# Side-chain replacements in a nanobody against an SCP domain-containing protein

The target was an SCP domain-containing protein from Planctomycetaceae.

Target sequence: MTRMKLRGMVLSLFGCAVLFMGAESGTESKPLTEYKLIQQMYASATNHRARSGMFAQQLDEDLCRQAQAWANNMANRNMMYHGGGEQVVGRGYGSPEACVQGWINSPGHRMWVLGGNGRCGFGVQRSWSGQWYYAGVFR

Starting nanobody (VHH), numbered sequentially along the chain: QLQLVESGGGLVQAGGSMRLSCAASGSISGYVIGWHRQAPGKQRELVAAIRGGVTSYDDSVKGRFTISRDNTKNTVYLQMNSLKVEDTAVYYCARWDPARGIYDYWGQGTQVTVSS

Predicted structure:
Amino acid sequence: MTRMKLRGMVLSLFGCAVLFMGAESGTESKPLTEYKLIQQMYASATNHRARSGMFAQQLDEDLCRQAQAWANNMANRNMMYHGGGEQVVGRGYGSPEACVQGWINSPGHRMWVLGGNGRCGFGVQRSWSGQWYYAGVFR
Amino acid sequence: QLQLVESGGGLVQAGGSMRLSCAASGSISGYVIGWHRQAPGKQRELVAAIRGGVTSYDDSVKGRFTISRDNTKNTVYLQMNSLKVEDTAVYYCARWDPARGIYDYWGQGTQVTVSS
Repeated sequence: MTRMKLRGMVLSLFGCAVLFMGAESGTESKPLTEYKLIQQMYASATNHRARSGMFAQQLDEDLCRQAQAWANNMANRNMMYHGGGEQVVGRGYGSPEACVQGWINSPGHRMWVLGGNGRCGFGVQRSWSGQWYYAGVFR
Repeated sequence: QLQLVESGGGLVQAGGSMRLSCAASGSISGYVIGWHRQAPGKQRELVAAIRGGVTSYDDSVKGRFTISRDNTKNTVYLQMNSLKVEDTAVYYCARWDPARGIYDYWGQGTQVTVSS
């Protein structure tokens, strides 16, 4: 389909020029904190925290930008690696929930997901190879 | 604006071979190109991709399909061997947009039909 059309609105969803937010439009892009896959990461992490008697972290737009930029870097290179201030990364999980569970199963990663930091941000990106990359930033 | 046009599809018997071409209107050097397919009633899926000399394949086609490129002809090929009925789909090529992290610049597609 050349163009998505809602009841007149979604087709003109963002309607205009593109700038910012990693690689997204610069006019009126949806905050990363509202993206479905990032919300799924956050909900999964929050549920694990609740089961451990811990308060939800605040999902932070600036931390999501940092995490998403790193996920994009890994996806473009098709390589998992650290280097952008993120504390956890993931590759090849079939869902956000599987990735968060993988982090929980690893003591070095679990210390961040279940840690004492008050804010978090997540990034999720599919690579040109079809592989999925994930990043988490905690502050 | 770069344009991509697929060709080479058609009818082939199971076990047979076919080569698809993705011709670009300009240089493809430095771009990532991916072959995708969409079977009836299914979502479009990545089949194979090539970045310079590095290739990647979906597990369902490994060992049967080979992606390659000819920069002098601005063309990416998909050689499909040992074809199965399940490979029946419209095949599309697209260019990876590294700034947006998605495939875009889709061609119109070429139908591949594998008969038993």

All structures and binding outcomes described here were computed, and none was measured in an experiment.

## Trial 1: W96S + P98L

The CDR3 replacements W96S + P98L gave a far poorer predicted binder than the starting design, which remained the parent, the design on which the next trial was built. Binder W96 had hydrogen-bonded to target N76 and rested against target S127 and W128, while the backbone of binder P98 also bonded to N76. The variant could not be placed reliably on the target. Loss of the large indole ring was a plausible cause, although leucine also removed proline's restraint on the loop.

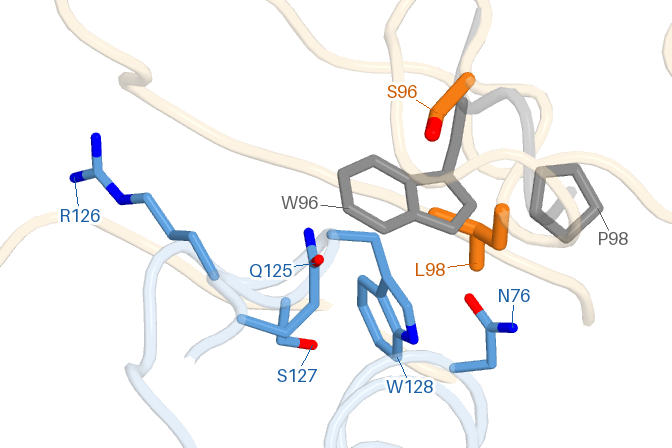
W96S + P98L is overlaid on the parent's pose near target N76, S127 and W128, with old side chains gray, new ones orange and target residues blue. In every panel, a dashed line is a polar contact in that particular model; the description keeps to bonds found in a majority of the models.

## Trial 2: V32E + Y103R

V32E + Y103R underperformed severely in silico and was discarded. In the parent, V32 of CDR1 and Y103 of CDR3 both lay against target W128, and the tyrosine also hydrogen-bonded to its backbone. No dependable binding geometry emerged for the variant. Two charged side chains probably made poor neighbors for a largely nonpolar ring, since burying a charge means stripping away its water.

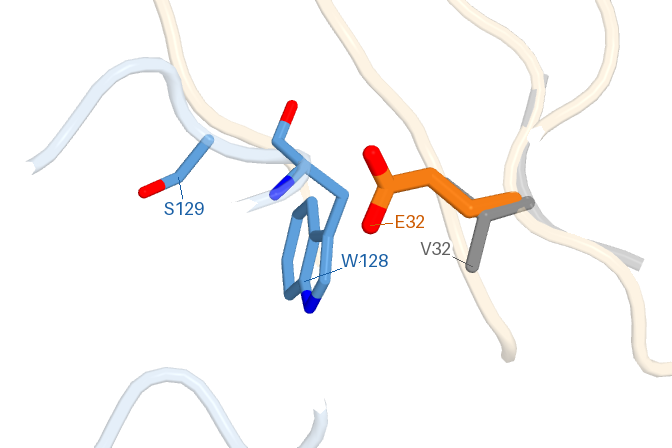
V32E is superimposed on the parent's pose beside target W128 and S129.

## Trial 3: R51K + Y103A

With R51K + Y103A, the nanobody was much less likely to bind, by the model, and the parent was kept. Binder R51, in CDR2, and Y103 had both touched target W128, whereas the variant's position was uncertain. Lysine preserved the charge but lacked arginine's flat guanidinium group, and alanine lacked tyrosine's ring and hydroxyl. Either loss could have been responsible.

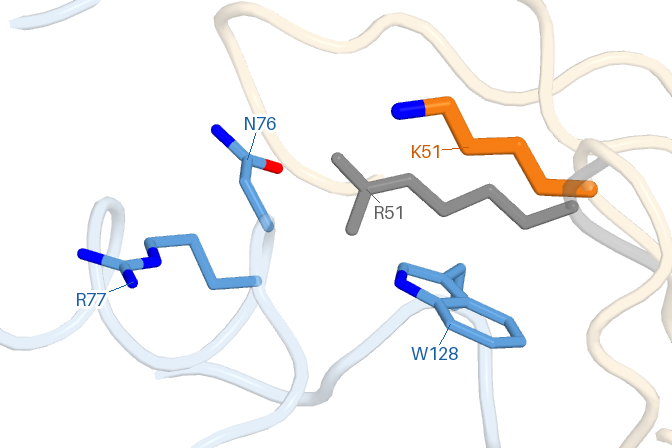
R51K is laid onto the parent's pose near target N76, R77 and W128.

## Trial 4: S56K + R100H

S56K + R100H was computed to be strongly unfavorable and was not retained. Binder S56, in CDR2, had sat against target S129, while R100, in CDR3, only grazed target A23. A long, charged lysine may have fitted badly in the serine's place, but the variant yielded no trustworthy complex in which to check this.

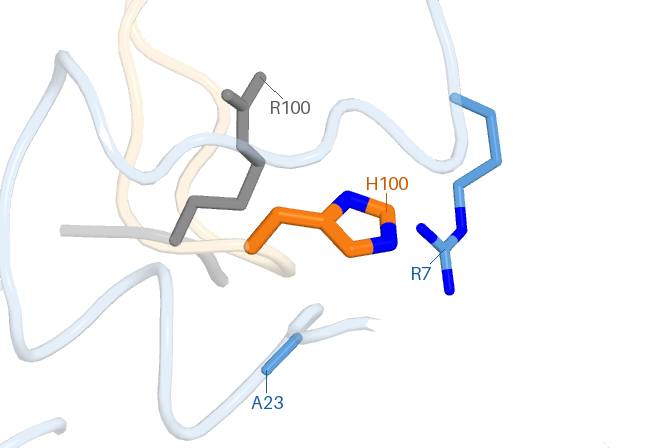
R100H is shown with target R7 and A23.

## Trial 5: V32P + P98F

V32P + P98F outperformed the starting design in silico and became the parent. Binder P32 kept valine's contact with target W128. Binder F98 preserved the backbone hydrogen bond to target N76 and now also leaned against that residue. The nanobody shifted, bringing its V54 against W128.

A backbone hydrogen bond can survive a change of side chain, leaving the new side chain free to add contact. The extra packing around N76 and W128 plausibly explained the gain, though neither replacement could be credited alone.

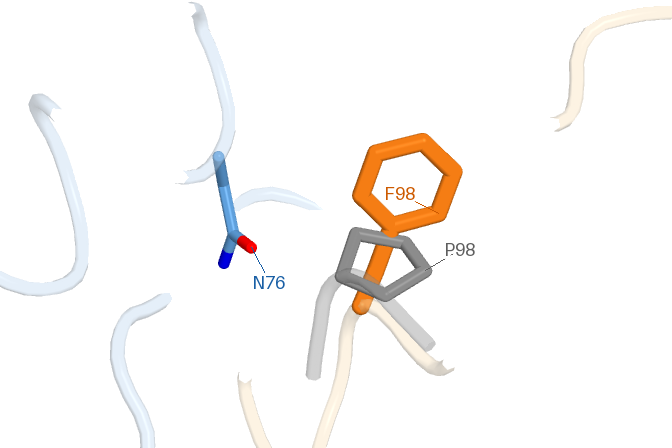
P98F is shown beside target N76, with the old binder laid onto the new pose.

## Trial 6: S56D + F98P

The pair S56D + F98P made a much poorer predicted binder and was dropped. In the new parent, S56 both touched target S129 and hydrogen-bonded to its backbone, and F98 lay against target N76. The variant had no reliable placement. Aspartate brought a charge and, unlike serine, normally cannot donate a side-chain hydrogen bond, which may have compounded the loss of the phenyl ring.

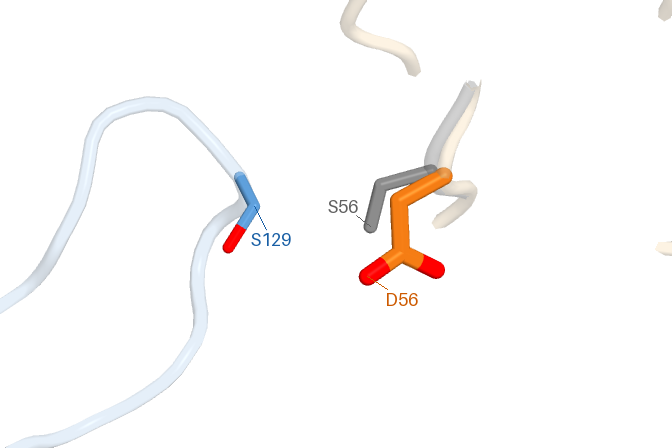
S56D is overlaid on the parent's pose next to target S129.

## Trial 7: P32Y + A99L

By the model, P32Y + A99L left the nanobody far less likely to bind, so the parent stood. Binder P32 had touched target W128, whereas binder A99 had no consistent partner. The variant's pose was unresolved. Since compact valine and proline both fitted at position 32, tyrosine may have been too bulky, although an effect of leucine in CDR3 could not be excluded.

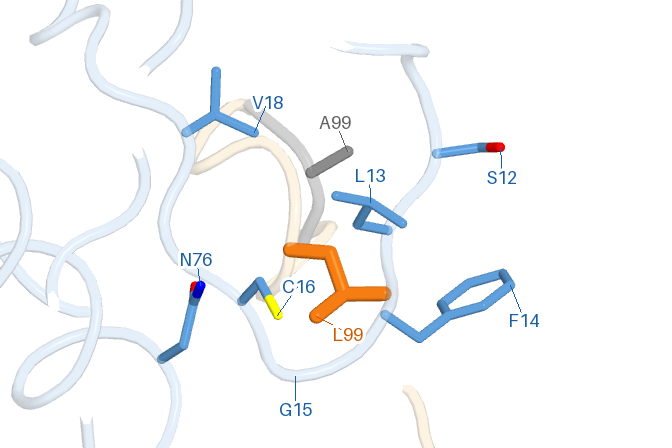
A99L is superimposed on the parent's pose near target S12 to C16, V18 and N76.

## Trial 8: A49Y + S56T

In silico, the CDR2 pair A49Y + S56T underperformed by a wide margin and was set aside. Binder A49 had met target W128 with only a methyl side chain, and binder S56 had bonded to the backbone of target S129. No convincing complex was obtained. Crowding was a reasonable inference, as tyrosine added a whole ring and threonine a branch beside the same target loop.

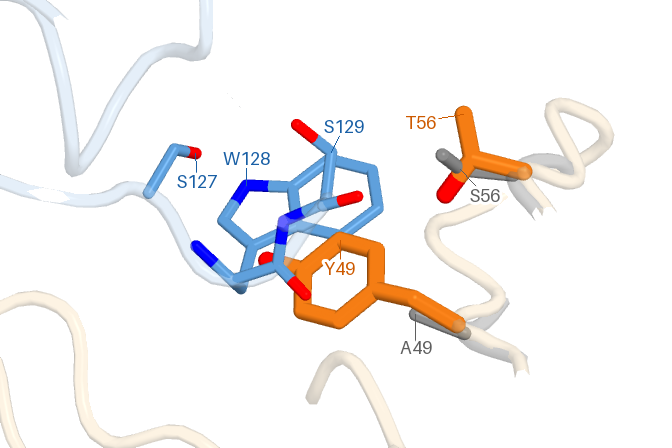
A49Y + S56T is laid onto the parent's pose beside target S127, W128 and S129.

## Trial 9: G53T + I102L

G53T + I102L was computed to be favorable, and both replacements passed into the parent. Binder position 53, in CDR2, had no persistent target contact as either glycine or threonine. In CDR3, I102 had brushed target G22, and L102 made no lasting contact. The pose moved, but the contacts did not explain the improvement.

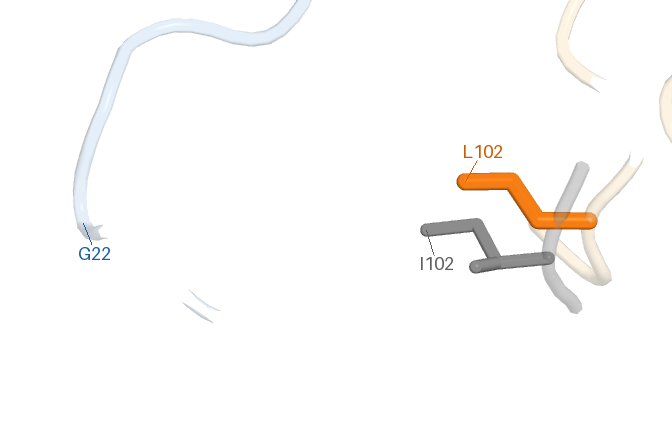
I102L is shown with target G22.

## Trial 10: R51G + W96Y

R51G + W96Y produced a far poorer predicted binder, leaving the parent unchanged. By this stage, binder R51 hydrogen-bonded to the backbone of target N76 as well as touching target W128, so both it and binder W96 bridged those two residues. The variant could not be positioned with confidence. Removing one bridging side chain while reshaping the other probably undermined both parts of the site.

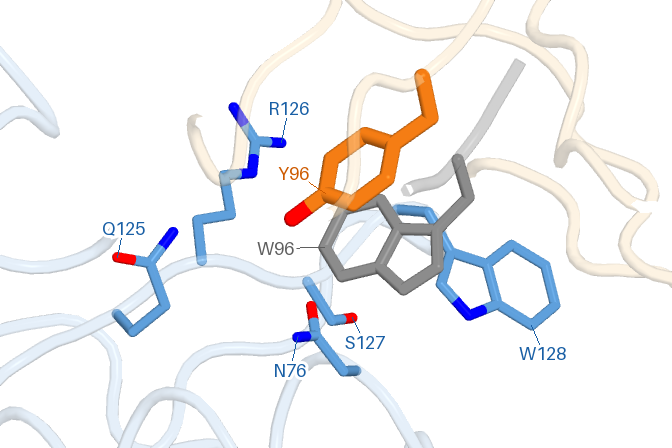
W96Y is shown with target N76 and Q125 to W128.

## Trial 11: W96Y + F98P

W96Y + F98P underperformed the parent in silico and was not adopted. Binder Y96 still met target S127 and W128, but it gave up the hydrogen bond to target N76, instead touching target R126 and bonding to its backbone. Binder P98 only skimmed target N76 and Q125. As the pose moved, binder S56 and G101 lost their hydrogen bonds to target S129 and Q125, respectively.

The looser hold on N76 offered a likely explanation. Because W96Y was compatible with a defined pose here, R51G may have contributed to the larger decline in trial 10.

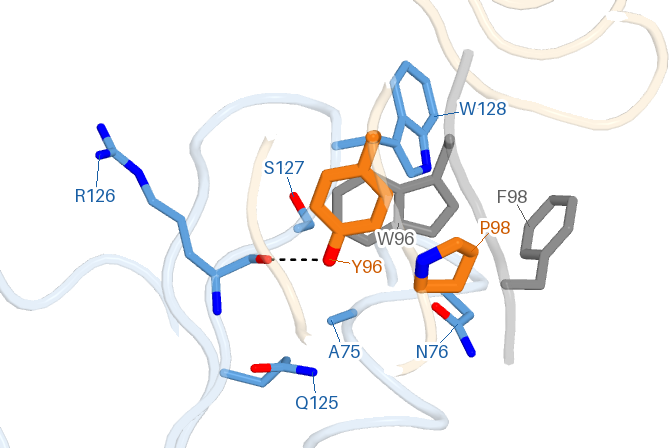
W96Y + F98P is shown among target A75, N76 and Q125 to W128.

## Trial 12: W96S

On its own, W96S was computed to be highly unfavorable, and tryptophan was retained. Binder W96 had joined target N76, in a helix, to target S127 and W128, where a strand gave way to a loop. Without it, no credible pose was found. This single replacement isolated the importance of W96: serine was presumably too short to span the site and offered little packing surface.

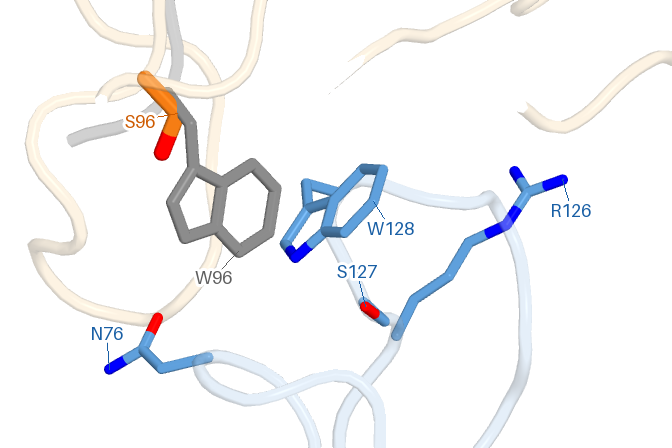
W96S is overlaid on the parent's pose near target N76, R126, S127 and W128.

## Trial 13: S56I + R100N

The S56I + R100N variant was less likely to bind, by the model, and was not carried forward. In a shifted pose, binder I56 touched target W128 and S129 but lacked serine's hydrogen bond to the S129 backbone. Binder N100 made glancing contact with target L19, where R100 had had no regular partner. Added nonpolar contact apparently did not repay the lost bond, though the two replacements were not separated.

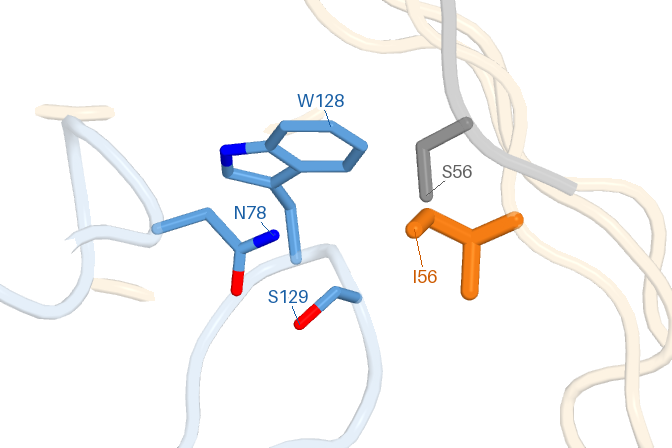
S56I is shown near target N78, W128 and S129.

## Trial 14: G101N

G101N gave a better predicted binder, which became the parent. Binder G101 had offered only a backbone hydrogen bond to target Q125. With an adjustment of the pose, N101 kept that bond, settled against target N72 and Q125, and added hydrogen bonds to target N76 and the backbone of N72. Asparagine's amide can both donate and accept hydrogen bonds, which probably suited this polar, amide-rich patch.

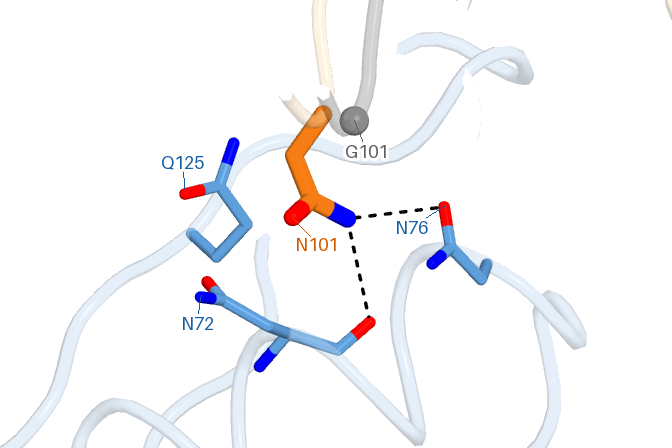
G101N is shown with target N72, N76 and Q125.

## Trial 15: P32V + F98P

P32V + F98P, which restored two starting residues, was computed to be unfavorable, and the parent was kept. Binder V32 still touched target W128, and binder P98 still made the backbone hydrogen bond to target N76. However, the packing of F98 against N76 disappeared, and binder V54 left W128 as the pose moved. This mirrored trial 5 and supported the inference that those contacts mattered.

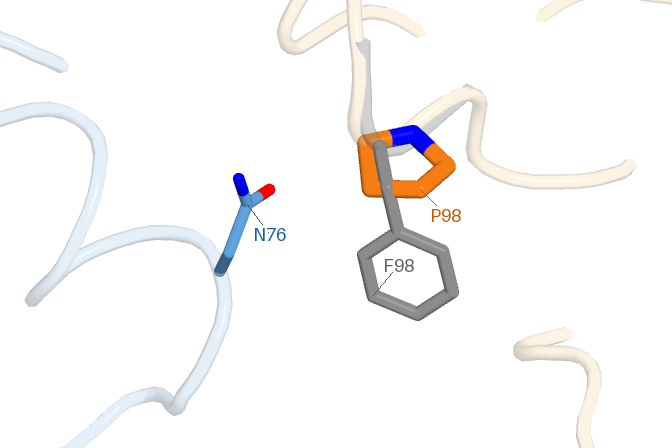
F98P is shown beside target N76.

## The final design: V32P + G53T + P98F + G101N + I102L

The best design came from trial 14 and included the replacements of trials 5 and 9. It far outperformed the starting nanobody in silico, although confidence in its predicted interface was only moderate.

Final sequence: QLQLVESGGGLVQAGGSMRLSCAASGSISGYPIGWHRQAPGKQRELVAAIRGTVTSYDDSVKGRFTISRDNTKNTVYLQMNSLKVEDTAVYYCARWDFARNLYDYWGQGTQVTVSS

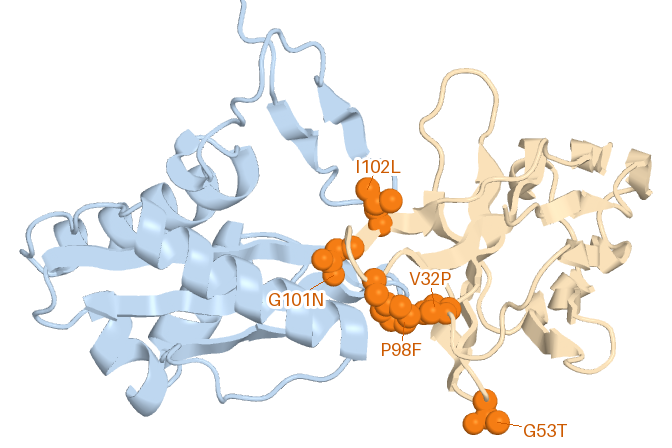
The final complex is shown with the target pale blue, the binder pale orange and the side chains that differ from the start as orange spheres.

The predictions favored a binder that surrounded target W128 while hydrogen-bonding to target N76. Binder P32, A49 and V54 supplied compact nonpolar surfaces around W128, and R51, W96 and Y103 supplied large, flat groups that combined packing with hydrogen bonds. Among these, the evidence for tryptophan at 96 was the most direct. Beside target S129, framework L46 provided contact, and every favored design kept the small hydroxyl side chain of S56.

At target N72, N76 and Q125, the predictions favored the neutral amide of binder N101, along with an aromatic F98 paired with P32. Binder T53 and L102 helped as a pair for no evident reason. The changes to avoid, mostly inferred from paired replacements, were new charges beside target W128 and S129, bulky rings at binder positions 32 and 49, loss of the hydrogen bond at 56, and smaller side chains at 51, 96, 98 and 103.